Side-chain replacements in a minibinder against CtsR

This site on CtsR, a transcriptional regulator from Clostridia, posed a problem of mixed chemistry. Hydrophobic side chains lay among carboxylates and amides, so a binder had to cover greasy surface without stranding polar groups away from water.

The target sequence, possibly a single domain of the protein, was: MARLSDIIENFIKQLIEEADRDVLEIQRNELANMFNCAPSQINYVLTTRFNIDKGYYIESKRGGGGCIKITKIKMDENDYFKQVIWNNIGNEITQSEAEGYIKIFYERGLINEREAKMMKAALNDKTLMLPGSMRDVLRAQILKTMLISVLD

The starting design, an 87-residue minibinder, was: MSEEERNRERVIRLLQAMVKFLAQMNEYDSGATEAERLQRAMVFVRFLIRQFELRNRRQGHKDPATEEAIALIKKLLEVLKELKAQV

A model of the two together, with the target as the first chain:
Amino acid sequence: MARLSDIIENFIKQLIEEADRDVLEIQRNELANMFNCAPSQINYVLTTRFNIDKGYYIESKRGGGGCIKITKIKMDENDYFKQVIWNNIGNEITQSEAEGYIKIFYERGLINEREAKMMKAALNDKTLMLPGSMRDVLRAQILKTMLISVLD
Amino acid sequence: MSEEERNRERVIRLLQAMVKFLAQMNEYDSGATEAERLQRAMVFVRFLIRQFELRNRRQGHKDPATEEAIALIKKLLEVLKELKAQV
């Protein structure tokens, strides 16, 4: 016999699977009513089974009312690019190396020309007025964050 | 597969999911009365109607498969109301 939290979790997962672009909009009180349970039980399932570590992102709409938006994070070719980015950029990167990664993202259509120009300007040696290796360490961190954000 | 065929399959899968989860809830809450089981079914049916209506609103037009589903599910809701009134 399945526990109630497992039944709720599997129902929500089925709804997300059938939702457009893996995004589900529901109200907490609807879920509580459907399963005849306390709202705290719904919150427990949402926080433990539908978080970033499980591959989901939850947004609460402003103004209360218990409306939430659950997005499933795709496990696709973007995960491959994230792994490549993290492994290959490393802890330090020069300006020319960073521009190489920006060029690849532009050529793949992941960023547009305006975005590429902005990223190059932000990561330029003249912009990052820091001593040598500190500059390359900061550049690497900023570049990784920006490219991963584009893939999310 | 056409968008209409894909939407029809989505409707079928959601209806099948509803039946599955109602059965699971009936097993979990084995002490529920017939009236309580019918009420739960009505709540799930109303929820699906709302989800299909939200989908039409987000698309900006009424999808034929979704409209067929709404009509069928509304008929099911009326049957459930009648059955509940008899218990």

All structures were computed, and the effect of each replacement was inferred from the predicted interface rather than measured. The binder met the target with its first and second helices. Each round made a replacement in the incumbent, the best design up to that point, and compared the variant with it.

In round 1, Ala17Ile produced much tighter predicted binding. In the binder's first helix, alanine had rested against the target's Gln14, whereas isoleucine kept that contact and also reached the target's Phe11. The binder's Phe21 additionally met the target's Ile7. The larger, branched side chain probably filled hydrophobic space that a methyl group had left open. The variant became the incumbent.

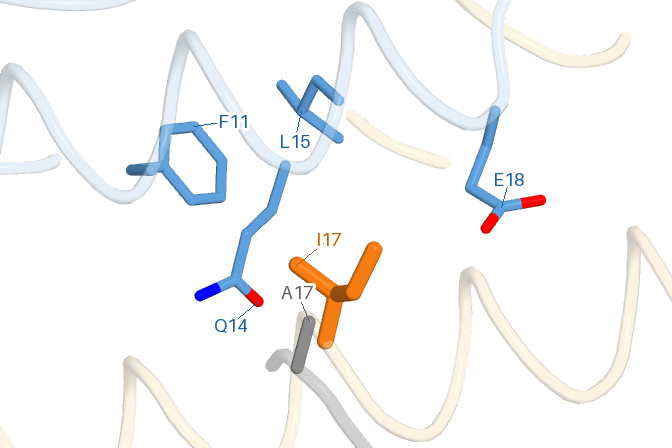
Ala17Ile, with the old side chain in gray, the new one in orange and the target's Phe11, Gln14, Leu15 and Glu18 in blue. Only one of the repeated predictions is pictured each time, with dashes for its possible hydrogen bonds; the text follows the consensus of the predictions, so the two can differ.

After Leu14Pro in round 2, the binder was predicted to hold the target about as tightly as the incumbent did. This first-helix position lost its packing against the target's Glu18, and the binder's Arg10 and Arg55 lost polar links to the target's Glu18 and Asp20, respectively. Meanwhile, the binder's Ile17 reached the target's Leu15, and the binder's Lys20 hydrogen-bonded to the target's Gln14. These gains may have offset the losses, although proline usually strains a helix. Leucine stayed.

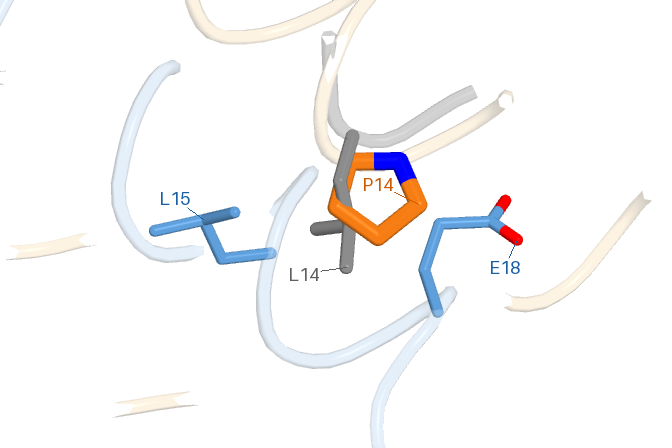
Leu14Pro beside the target's Leu15 and Glu18.

Round 3 set Phe44Ala against the incumbent, and predicted binding was a tie. From the second helix, phenylalanine had covered the target's Phe11, Met34 and Phe35, while alanine only grazed that methionine. The binder's Phe21 exchanged the target's Ile7, Asn10 and Gln14 for its Met34 and Phe35, and the binder's Arg40 hydrogen-bonded to the target's Met34 backbone. This rearrangement may have compensated for the missing ring. The replacement was not kept.

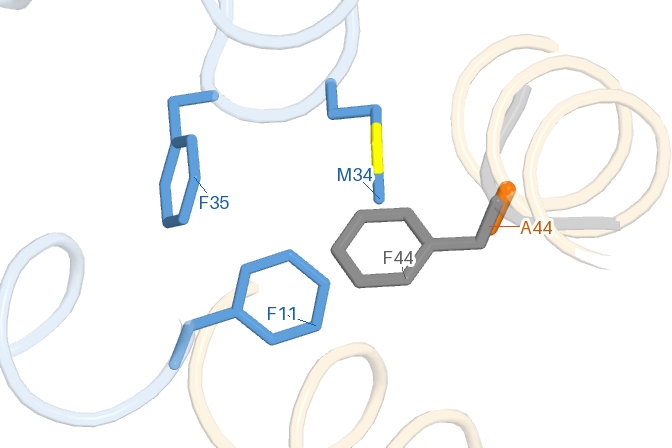
Phe44Ala with the target's Phe11, Met34 and Phe35.

With Arg40Ala in place in round 4, the target was expected to be held far more weakly. The second-helix arginine had only brushed the target's Met34 and Asn36, and alanine made no lasting contact. The binder's Phe47 also lost its packing against the target's Glu30. Removing a positive charge near an acidic surface may have mattered, but these modest contact changes did not explain so large a loss. Arginine stayed.

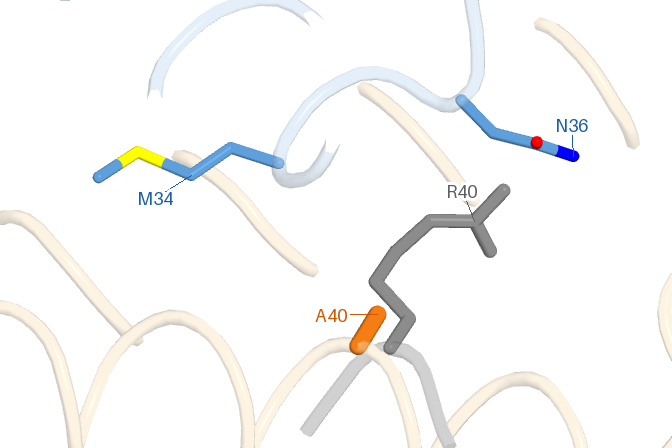
Arg40Ala near the target's Met34 and Asn36.

In the model for round 5, Arg10Lys appeared to leave the binder no better or worse at binding. The first-helix arginine had lain against the target's Glu18, hydrogen-bonded to its backbone and formed a salt bridge with the target's Asp20. Lysine preserved only the salt bridge, suggesting that the other contacts contributed little. The incumbent stood.

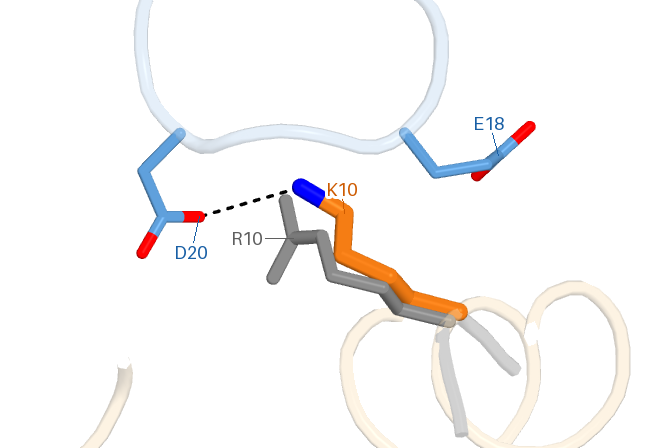
Arg10Lys with the target's Glu18 and Asp20.

Phe21Tyr, in round 6, was predicted to be neutral for binding relative to the incumbent. Either ring, projecting from the first helix, lay against the target's Ile7, Asn10, Phe11 and Gln14. Tyrosine added hydrogen bonds to the target's Gln14 and Asn10 backbone, which perhaps only repaid the cost of taking its hydroxyl out of water. Phenylalanine was retained.

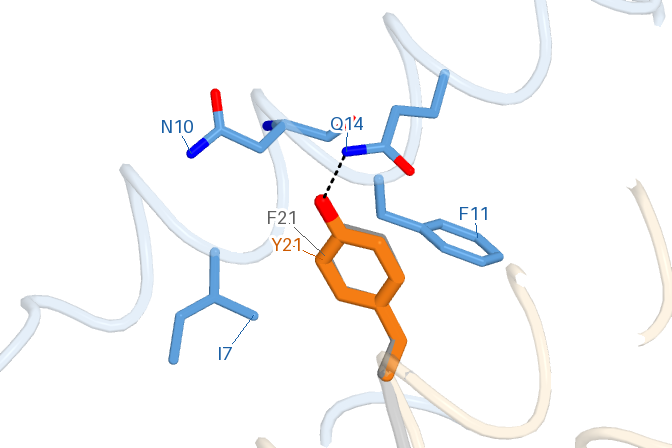
Phe21Tyr among the target's Ile7, Asn10, Phe11 and Gln14.

What Gln24Glu produced in round 7 was essentially unaltered predicted binding. Both side chains leaned on the target's Ile7 from the first helix. That contact presumably depended on their shared shape and was indifferent to the new charge. Glutamine stayed.

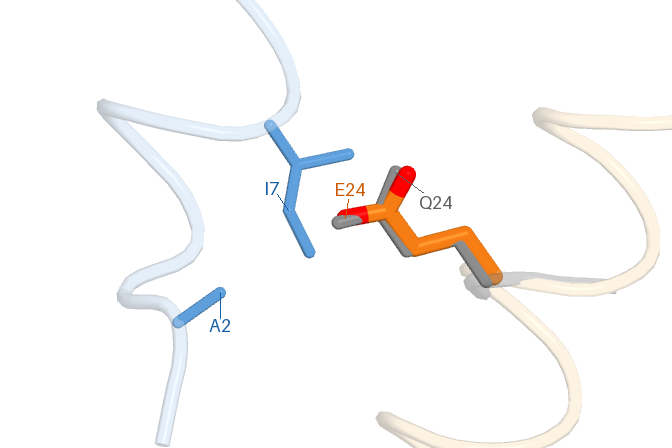
Gln24Glu beside the target's Ala2 and Ile7.

After Gln59Arg in round 8, the modelled hold on the target was about as tight as the incumbent's. The second-helix glutamine had skimmed the target's Asp20, and arginine formed a salt bridge with it. Ion pairs in contact with water often yield little net energy, which may have been the case at this target loop. The replacement was set aside.

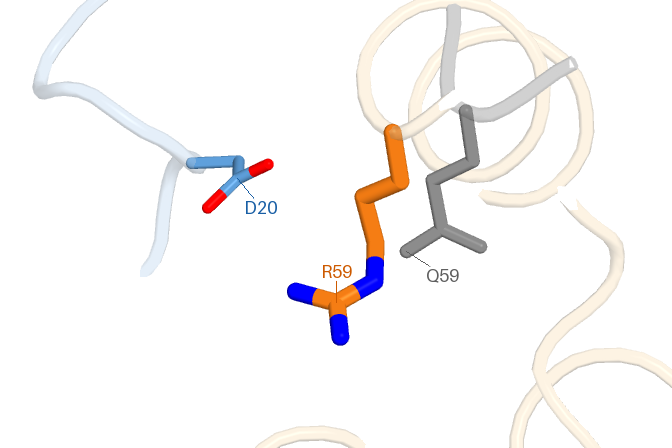
Gln59Arg with the target's Asp20.

Round 9 compared Met25Trp with the incumbent, and a large advantage in predicted binding went to the incumbent. From the first helix, methionine had fitted against the target's Leu4, Ile7 and Phe35. Tryptophan retained only the last of these, and the binder's Gln24 also came away from the target's Ile7. The rigid indole was probably too bulky for a space that a flexible chain could follow. Methionine stayed.

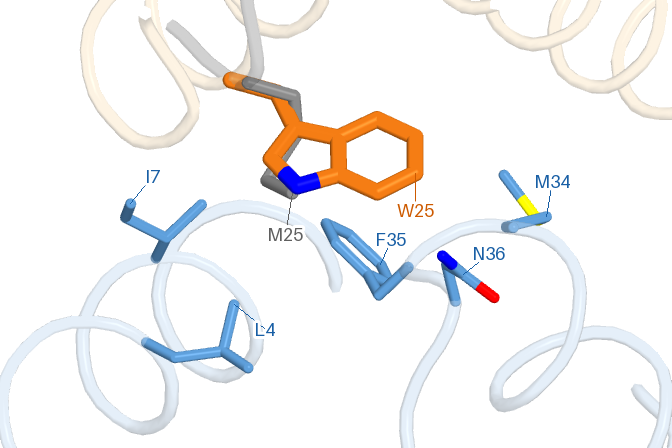
Met25Trp with the target's Leu4, Ile7, Met34, Phe35 and Asn36.

With Asn56Gln in round 10, the target was expected to be held about equally tightly. Neither amide at this second-helix position made a persistent contact with the target, so the extra methylene apparently had nothing to act on. The incumbent was unchanged.

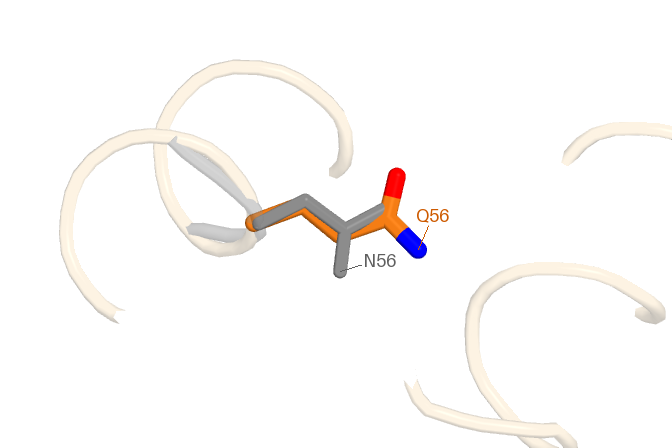
Asn56Gln, with no target residue close enough to be drawn.

As modelled in round 11, Glu27Asp left the binder neither better nor worse at binding. The first-helix side chain became shorter but kept its charge, and neither version engaged the target steadily, which probably explained the tie. Glutamate was retained.

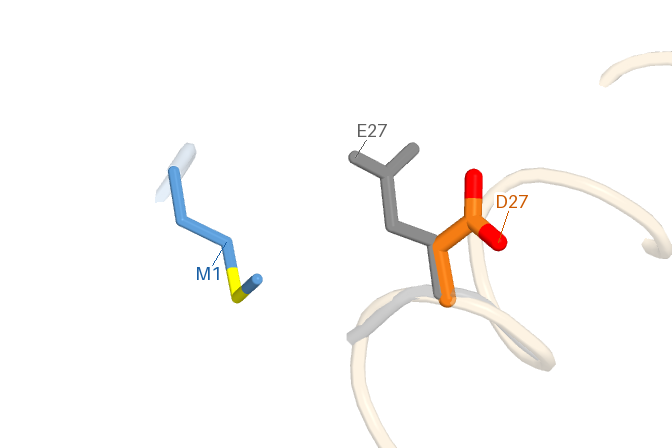
Glu27Asp near the target's Met1.

Arg10His, in round 12, was likely neutral for binding, according to the prediction. Histidine still lay against the target's Glu18 but lacked arginine's hydrogen bond to that backbone and its salt bridge to the target's Asp20. Further along the first helix, the binder's Leu14 also lost touch with the target's Glu18. Together with the lysine variant, this suggested that no single contact from binder position 10 was essential. Arginine stayed.

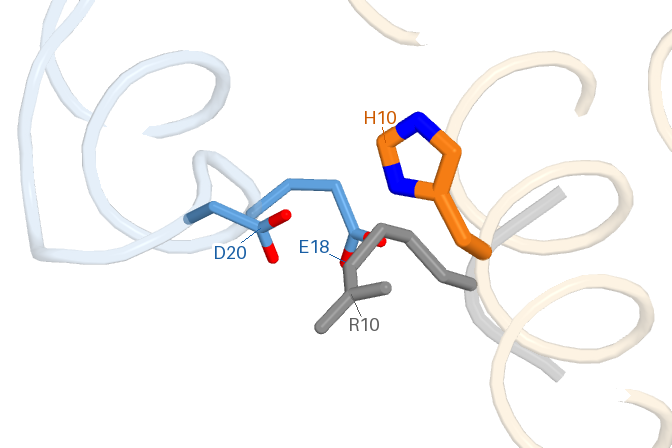
Arg10His beside the target's Glu18 and Asp20.

In round 13, Leu48Phe produced tighter predicted binding. The second-helix leucine had made no sustained contact with the target, whereas phenylalanine settled against the target's Phe11 and Leu15. The ring's longer reach probably extended the hydrophobic cover already supplied by the binder's Ile17 and Phe47. This variant, which also carried Ala17Ile, became the incumbent.

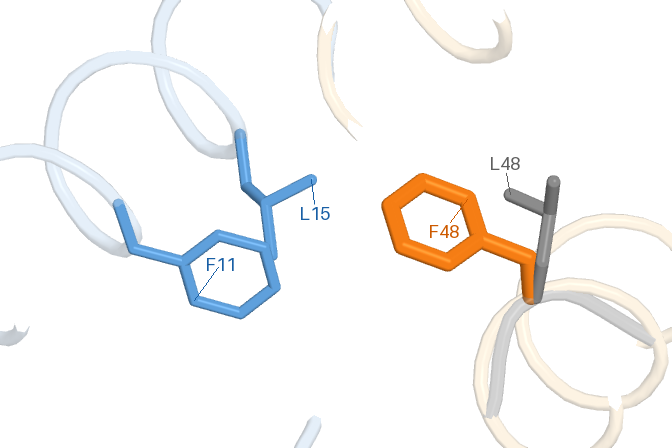
Leu48Phe with the target's Phe11 and Leu15.

After Arg57Lys in round 14, the binder was computed to hold on about as tightly as the incumbent did. The exchange conserved a positive charge on the second helix, and neither residue was in regular contact with the target, so the interface presumably felt little difference. It was not carried forward.

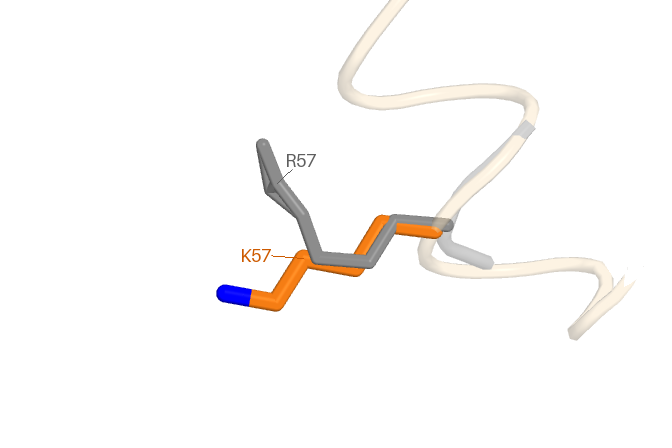
Arg57Lys, with no target residue near enough to appear.

Round 15 set Phe48Asp against the incumbent, and predicted binding favored the incumbent by a wide margin. The second-helix ring had covered the target's Phe11 and Leu15. With aspartate, the binder could not be placed reliably on the target, so its contacts were unknown. Since leucine had been tolerated here without lasting contact, the likely trouble went beyond lost packing to the cost of putting a carboxylate beside hydrophobic surface. Phenylalanine stayed.

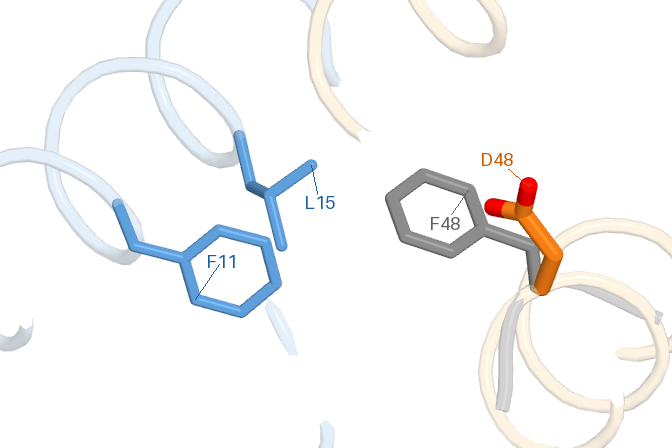
Phe48Asp with the target's Phe11 and Leu15.

With Phe44Tyr in round 16, the target was expected to be held much more weakly. In the incumbent, this second-helix ring lay against the target's Met34 and Phe35. Tyrosine kept the former contact and added a hydrogen bond to that backbone, but lost the latter. The binder's Phe21 shifted from the target's Ile7 to its Met34 and Phe35, and the binder's Arg40 hydrogen-bonded to the target's Asn33 backbone. The binder's Ile17 and Arg10 lost their packing against the target's Phe11 and Glu18, respectively. Because alanine had been tolerated at this position, albeit before Leu48Phe, the loss probably came from accommodating the hydroxyl at the expense of neighboring packing. The replacement was not kept.

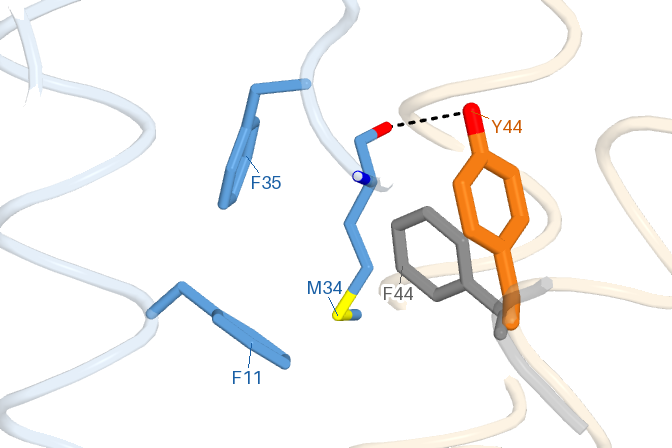
Phe44Tyr beside the target's Phe11, Met34 and Phe35.

The best design overall was Ala17Ile+Leu48Phe, which had a confidently modelled interface and was predicted to bind far better than the starting design.

Its sequence was: MSEEERNRERVIRLLQIMVKFLAQMNEYDSGATEAERLQRAMVFVRFFIRQFELRNRRQGHKDPATEEAIALIKKLLEVLKELKAQV

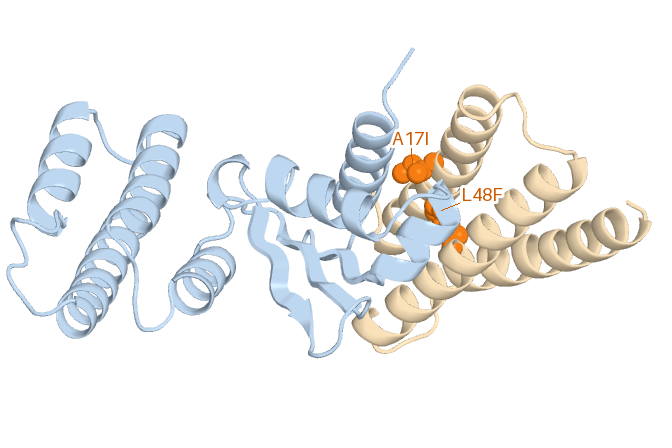
The whole final complex, with the target in pale blue, the binder in pale orange and the Ala17Ile+Leu48Phe side chains as orange spheres.

Taken together, the predictions favored close hydrophobic cover of the target's Phe11 and Leu15, with a branched aliphatic side chain at binder position 17 and an aromatic ring at 48, next to the binder's Phe47. The binder's Phe21, Met25 and Tyr28 continued that surface toward the target's Leu4 and Ile7, while the binder's Val43 and Phe44 covered the region around the target's Met34. Tyrosine was tolerated at binder position 21, flexible methionine was preferred at 25, and arginine was favored at 40 despite its sparse contacts.

Around this core, the binder's Arg13, Arg50 and Arg58 paired with the target's Glu18, Glu30 and Glu25, respectively, although none was tested by replacement. Extra polar contacts from binder positions 21 and 59 brought no predicted gain. The changes that the predictions disfavored in the binder were a bulky indole at 25, truncation to alanine at 40, a ring hydroxyl at 44 and a negative charge at 48.